# Reshaping a minibinder for ErpA, swap by swap

The starting design is a 70-residue helical minibinder that lays its second helix across the iron-sulfur cluster insertion protein ErpA. All structures and outcomes here are computed from predicted models of the interface, not measured.

Target sequence: MMAETLTLTESAAKRVAWIAQKQAKPAILRLSVEGGGCSGFQYKFDLAESADGDDSVSETDGVKLVVDPISLDLVSGSVVDFVESLGGAAFKVENPQAAAGCGCGSSFGI

Starting binder: GPPPGLPVREQHAELIRRLEALRKRLPIGSELFATADVYVDYMEEEPDNAEIIPYAEMAIARIEEALANA

Co-folded model of the target and the binder:
Amino acid sequence: MMAETLTLTESAAKRVAWIAQKQAKPAILRLSVEGGGCSGFQYKFDLAESADGDDSVSETDGVKLVVDPISLDLVSGSVVDFVESLGGAAFKVENPQAAAGCGCGSSFGI
Amino acid sequence: GPPPGLPVREQHAELIRRLEALRKRLPIGSELFATADVYVDYMEEEPDNAEIIPYAEMAIARIEEALANA
Repeated sequence: MMAETLTLTESAAKRVAWIAQKQAKPAILRLSVEGGGCSGFQYKFDLAESADGDDSVSETDGVKLVVDPISLDLVSGSVVDFVESLGGAAFKVENPQAAAGCGCGSSFGI
Repeated sequence: GPPPGLPVREQHAELIRRLEALRKRLPIGSELFATADVYVDYMEEEPDNAEIIPYAEMAIARIEEALANA
């Protein structure tokens, strides 16, 4: 396993495949980091039509997770998971580079 | 939401229609999008399970409130 890549869990891959199927799009999840949020950065998810040539690509069960090289500097080593219960569901990013502090889960600081 | 007394499958169909329309207006990474997607999945997999209905109705209300405040 490459230490500088990301991991998409089986749970997250299944959910991405389902969302992509419902939208008639390829099962390719793009994770990017944008400025903003409560701690200075925030995660953004989209479905991508394809990987770009310089993207980091991780694959689980035929589902791709792609990250541009700028975002990769901030999220390398992260695990992208999908958690669900009867009370709600969410994608979660477990980022080893993130500092403690923000409890919202969709943003982080370094 | 659908009137009380409709067959569960008809209530599910109406709730699915509403959730799918509402979630298109939400970011894919948001909790509310994920929750709507999962409830549609539950209702499609268990078309006679009335226990899902109050959770789907609560999700719709949460989404409508979020969109009204945007």

Along that helix, the binder's A34 and V38 rest against target F82 and A89, while its D37 and D41 form salt bridges with target R15. Binder Y39, Y42 and Y55 gather around target L86, and the binder's loop residue I28 lies against target D46 and L47.

Each variant changes the binder and is compared with the incumbent, the best design so far.

## P to R at position 27

Q: The binder's loop residue P27 has no stable contact with ErpA. What does arginine do here?

A: The predicted effect is negative. The variant cannot be placed reliably on the target, so no contacts explain why.

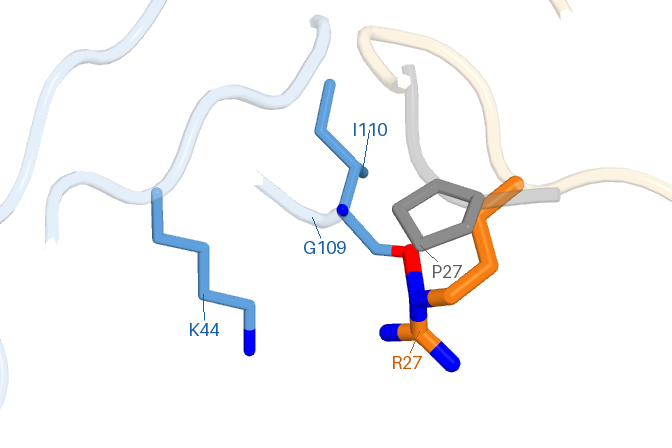
P to R at position 27, with the old side chain gray, the new one orange, and target K44, G109 and I110 blue. Only one of the repeated predictions is pictured each time, with dashes for its possible hydrogen bonds; the description keeps to bonds found in a majority of the models.

## D to T at position 37

Q: On helix 2, D37 pairs with target R15. Can threonine stand in?

A: This variant ranks lower. Its binding position is uncertain, but losing the charge that attracts R15 is a plausible cause.

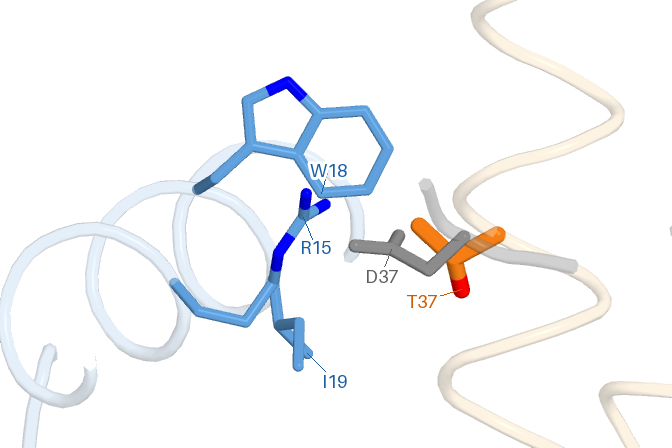
D to T at position 37, with target R15, W18 and I19.

## Y to E at position 55

Q: Y55, on helix 3, leans on target L86. How does glutamate fare?

A: It is predicted to be deleterious. No dependable arrangement emerges, though a charged group probably makes a poor neighbour for leucine.

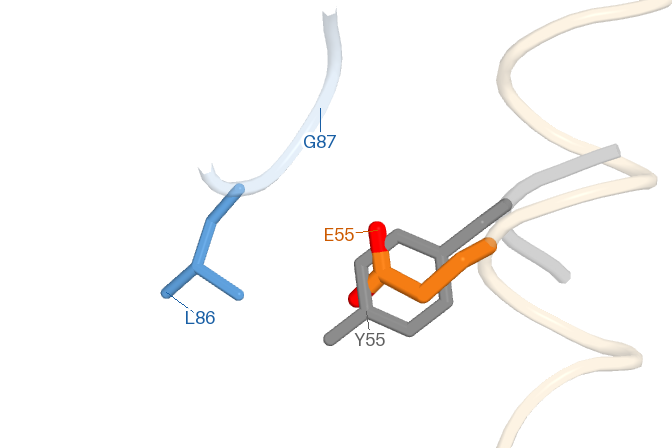
Y to E at position 55, with target L86 and G87.

## E to W at position 31

Q: E31, on helix 2, touches target A90. What happens with a bulky tryptophan?

A: Predicted affinity is lower. The modelled complex is too uncertain to supply a reason.

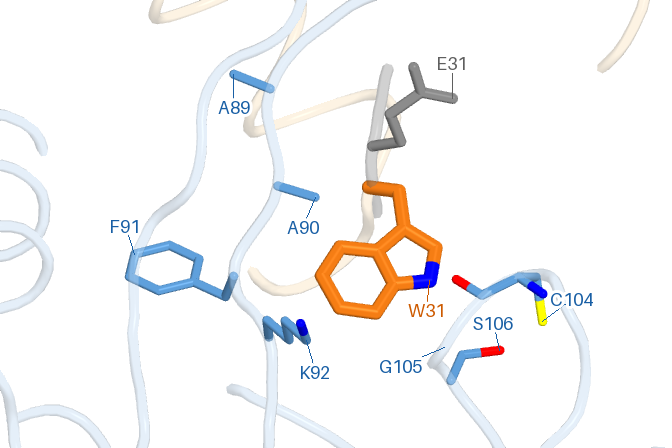
E to W at position 31, with target A89, A90, F91 and K92.

## A to L at position 34

Q: A34 sits on helix 2 against target F82 and A89. What does leucine change?

A: The modelled interface improves greatly, and this variant becomes the incumbent. L34 keeps both partners and reaches target A90 and F91, probably filling a hydrophobic patch that alanine leaves partly empty. Elsewhere, binder R62 gains a hydrogen bond to the backbone of target G87, while binder E20 loses a salt bridge with target K22.

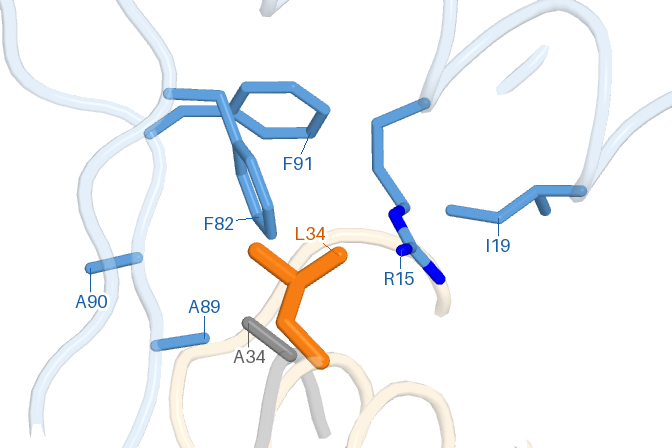
A to L at position 34, with target F82, A89, A90 and F91.

## G to S at position 29

Q: In the binder's loop, G29 just grazes target F45 and F91. Does serine make a difference?

A: The variant ranks lower. S29 brushes only F45, and binder R62 loses its hydrogen bond, although other contacts form. The loop may need glycine's backbone freedom.

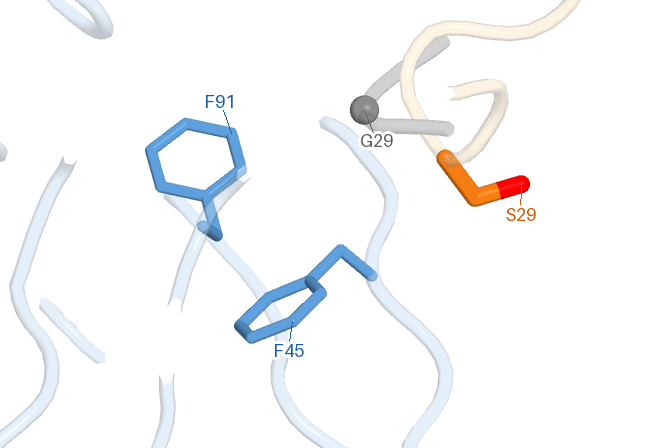
G to S at position 29, with target F45 and F91.

## G to I at position 29

Q: And if isoleucine replaces the same lightly touching glycine?

A: Predicted affinity is far lower. I29 presses against target D46 and F91, but binder F33, D37 and D41 lose interactions with target I19, K22 and W18, respectively. A branched side chain may distort the loop and shift helix 2.

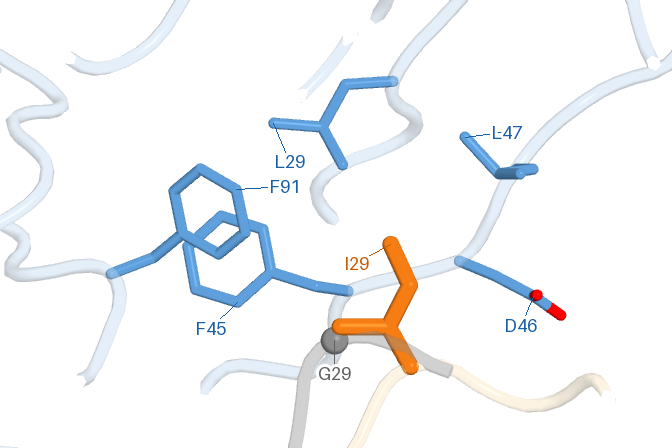
G to I at position 29, with target F45, D46 and F91.

## E to D at position 46

Q: The binder's E46 lies in a loop and has no lasting target contact. Does shortening it matter?

A: The swap is predicted to be neutral, and the incumbent stays. Aspartate keeps the charge and likewise finds no partner.

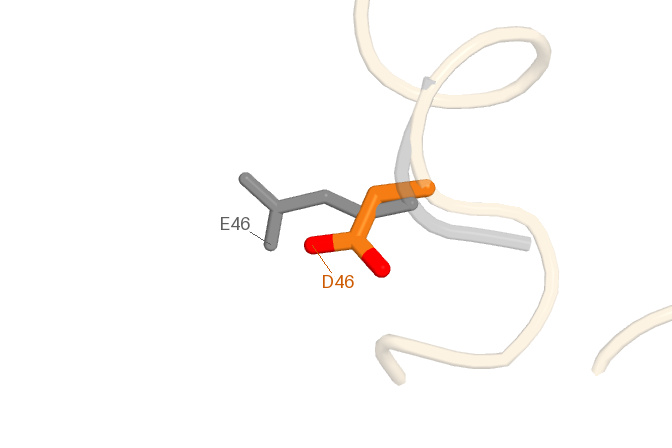
E to D at position 46, with no target residue close enough to draw.

## P to R at position 27, alongside L34

Q: P27 still makes no steady contact. How does arginine fare now that the binder carries L34?

A: This time the predicted effect is positive, and the swap is kept. R27 lies against target K44 and D46, despite sharing K44's charge, and binder D41 gains a salt bridge with target K22. Perhaps L34 anchors the binder so that arginine can use this surface. A swap's value can depend on the rest of the design.

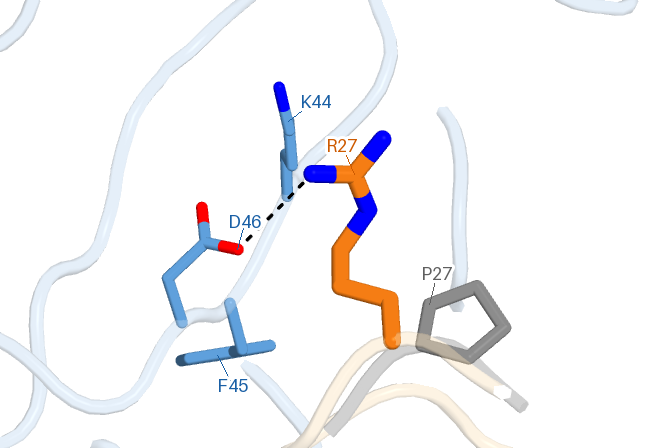
P to R at position 27, with target K44, F45 and D46.

## R to M at position 23 and Y to L at position 39

Q: R23, on helix 1, sits near the similarly charged target K22. Y39, on helix 2, hydrogen-bonds to the backbone of target L86. What if they become methionine and leucine?

A: The variant ranks higher, and both swaps carry forward. M23 has no regular target contact, while binder L39, Y42 and I52 settle against target L86. Reduced repulsion and closer packing could each help, but their contributions cannot be separated.

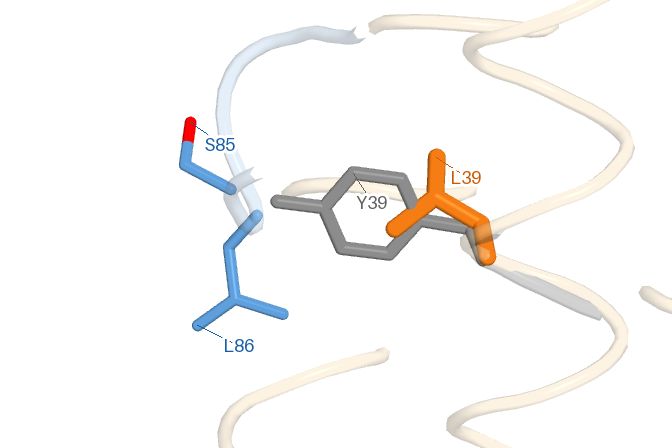
Y to L at position 39, with target S85 and L86.

## R to W at position 27 and Y to M at position 55

Q: R27 touches target K44 and D46 and now hydrogen-bonds to the backbone of target F45. Binder Y55 covers target L86 and G87. How do tryptophan and methionine compare?

A: The modelled interface deteriorates sharply. W27 keeps the backbone bond and adds a hydrogen bond to D46, but M55 reaches only L86. Binder I28, L39 and D41 lose their links to target Q23, L86 and K22, respectively, which may outweigh the local gains.

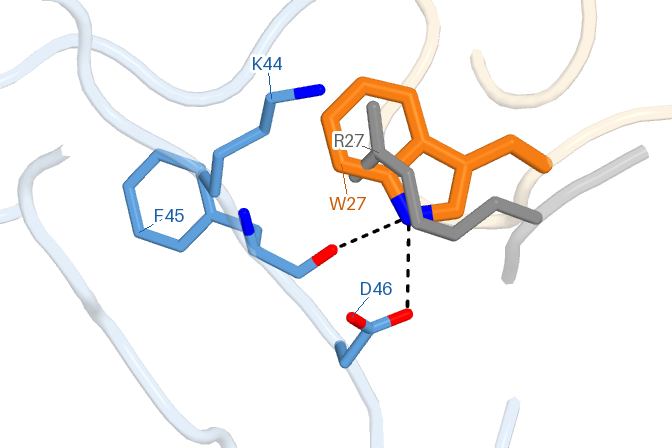
R to W at position 27, with target K44, F45 and D46.

## L to H at position 39

Q: L39 rests on target L86. What does histidine do in its place?

A: Predicted affinity is about the same, so leucine stays. H39 still touches L86 and hydrogen-bonds to its backbone, suggesting that this position accepts some polarity.

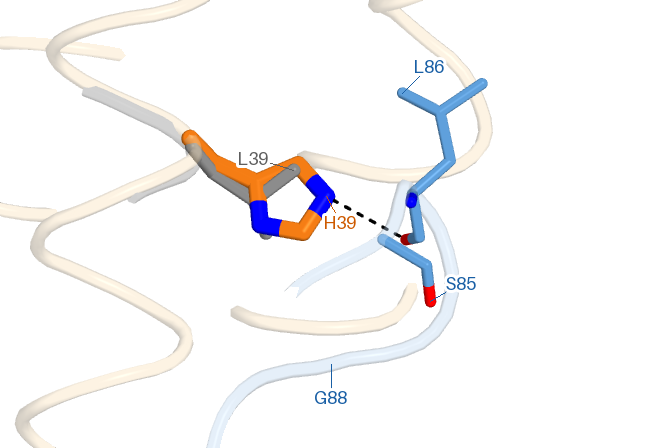
L to H at position 39, with target S85, L86 and G88.

## I to K at position 28

Q: The loop's I28 now nestles against target Q23, K25 and L47. How does lysine fare there?

A: The predicted effect is strongly negative. No trustworthy placement emerges. Lysine may sacrifice hydrophobic contact with L47 while bringing a like charge toward K25.

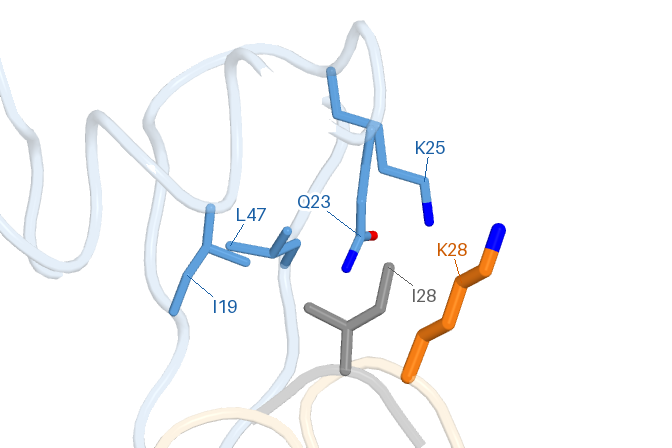
I to K at position 28, with target I19, Q23, K25 and L47.

## R to W at position 27

Q: R27 contacts target K44, F45 and D46. What does tryptophan do with binder Y55 left intact?

A: It ranks lower. W27 retains the backbone bond to F45, but binder I28, D37 and D41 lose their links to target Q23, I19 and K22, respectively. The rigid ring may fit only at the expense of nearby contacts.

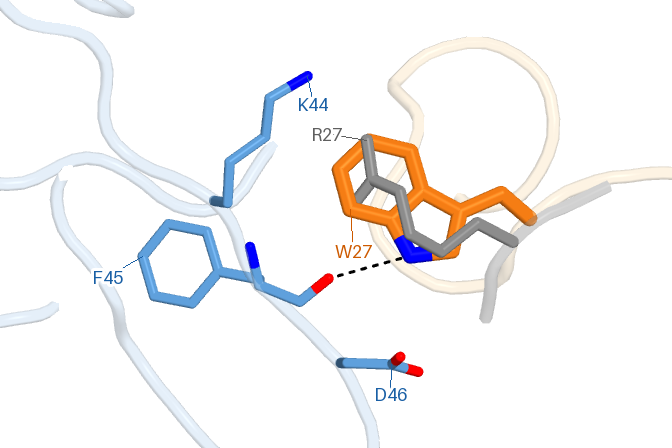
R to W at position 27, with target K44, F45 and D46.

## V to E at position 38

Q: V38, midway along helix 2, meets target F82, E84 and A89. What follows from putting glutamate here?

A: Predicted affinity is much lower. E38 gains a salt bridge with target R15 but sits close to the negative E84. That repulsion, plus the cost of burying a charge beside F82, probably outweighs the new pairing.

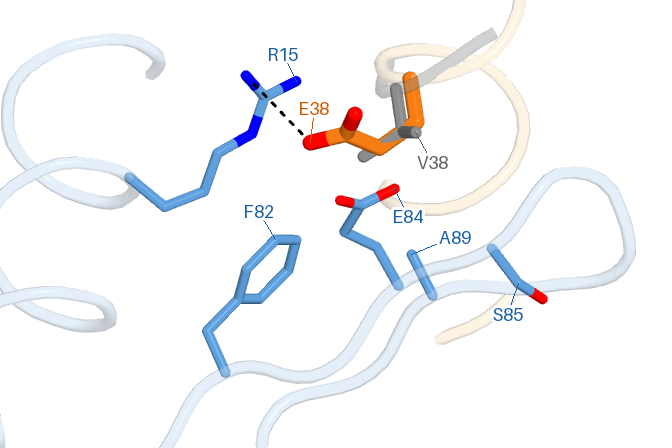
V to E at position 38, with target R15, F82, E84 and A89.

## D to N at position 37 and Y to M at position 55

Q: D37 forms salt bridges with target R15 and K22 and touches target I19. Binder Y55 lies on target L86 and G87. What do asparagine and methionine bring?

A: Together they are predicted to be deleterious. N37 keeps I19 but trades both bridges for a hydrogen bond to R15, and M55 misses G87. The lost charge may matter, though neither swap is tested alone.

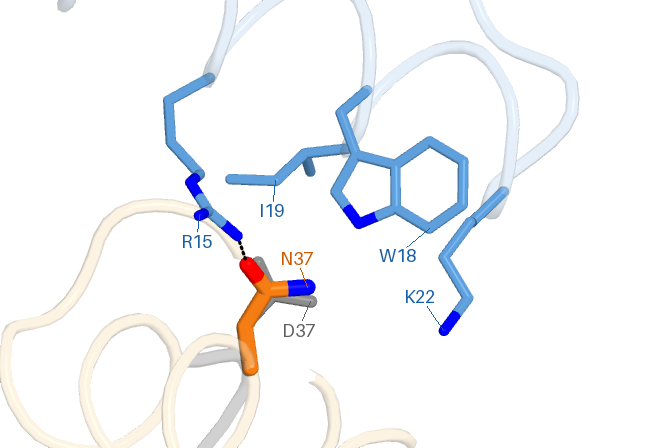
D to N at position 37, with target R15, W18, I19 and K22.

## L to N at position 34 and D to H at position 41

Q: L34 contacts target F82, A89, A90 and F91. Farther along helix 2, D41 pairs with target R15 and K22 and hydrogen-bonds to target W18. What happens with asparagine and histidine?

A: This variant ranks far lower. N34 hydrogen-bonds to R15 but gives up A90 and F91, H41 holds no steady contact, and binder R27 loses its bond to target F45. Reduced hydrophobic packing and lost salt bridges could both contribute.

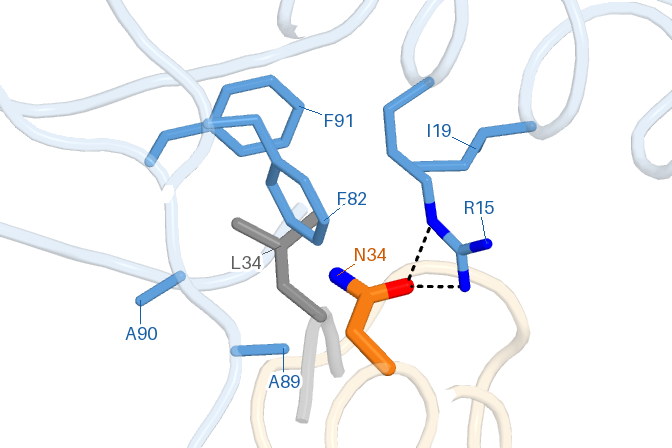
L to N at position 34, with target R15, F82, A89, A90 and F91.

## I to Y at position 28

Q: I28 sits against target Q23, K25 and L47. How does tyrosine compare?

A: The modelled interface deteriorates. Y28 keeps those partners, reaches target I19 and forms a backbone-to-backbone hydrogen bond with L47, while binder R27 gains a salt bridge with target D46. These added contacts do not explain the decline.

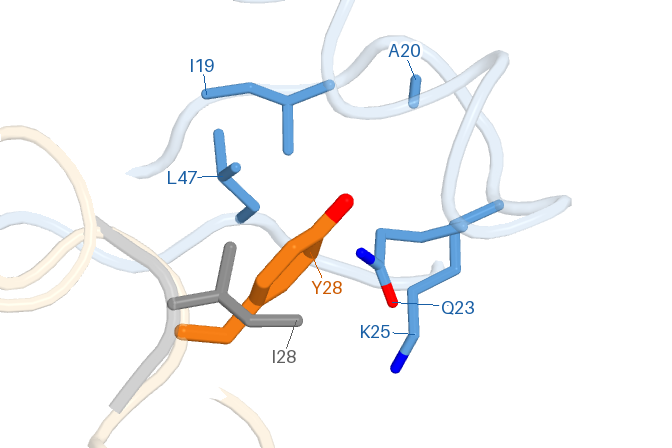
I to Y at position 28, with target I19, Q23, K25 and L47.

## What ErpA wants from a binder

The best design ranks far above the start and has a confidently predicted interface. It combines R to M at position 23, P to R at position 27, A to L at position 34 and Y to L at position 39.

Final binder: GPPPGLPVREQHAELIRRLEALMKRLRIGSELFLTADVLVDYMEEEPDNAEIIPYAEMAIARIEEALANA

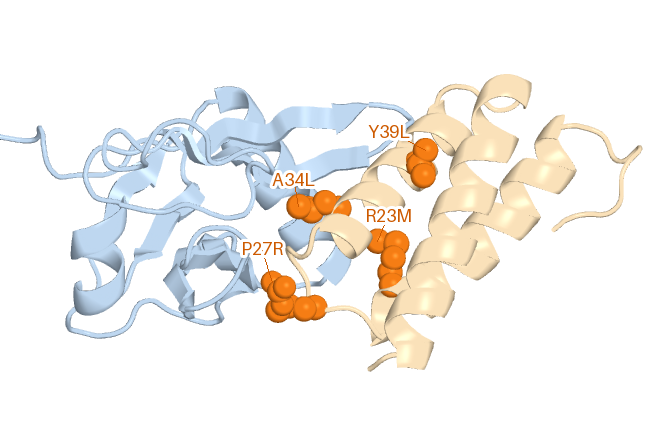
The final complex, with ErpA pale blue, the binder pale orange and the changed side chains as orange spheres.

The predictions favor a hydrophobic centre on helix 2, with leucine at position 34 against target F82 and F91 and valine at 38 beside it. Along the edge, they favor aspartates at 37 and 41, facing target R15 and K22. Target L86 is surrounded by binder Y42, I52, Y55 and position 39, where leucine and histidine do similarly well. In the binder's loop, the preferred residues are isoleucine at 28, glycine at 29 and, once L34 is present, arginine at 27.

They disfavor glutamate at 38 or 55, removing the charge at 37, tryptophan at 27, lysine or tyrosine at 28, and added side chains at 29. Tryptophan at 31 also fares poorly in the starting design. An extra contact is no guarantee of higher predicted affinity, especially when it comes at the cost of those along helix 2.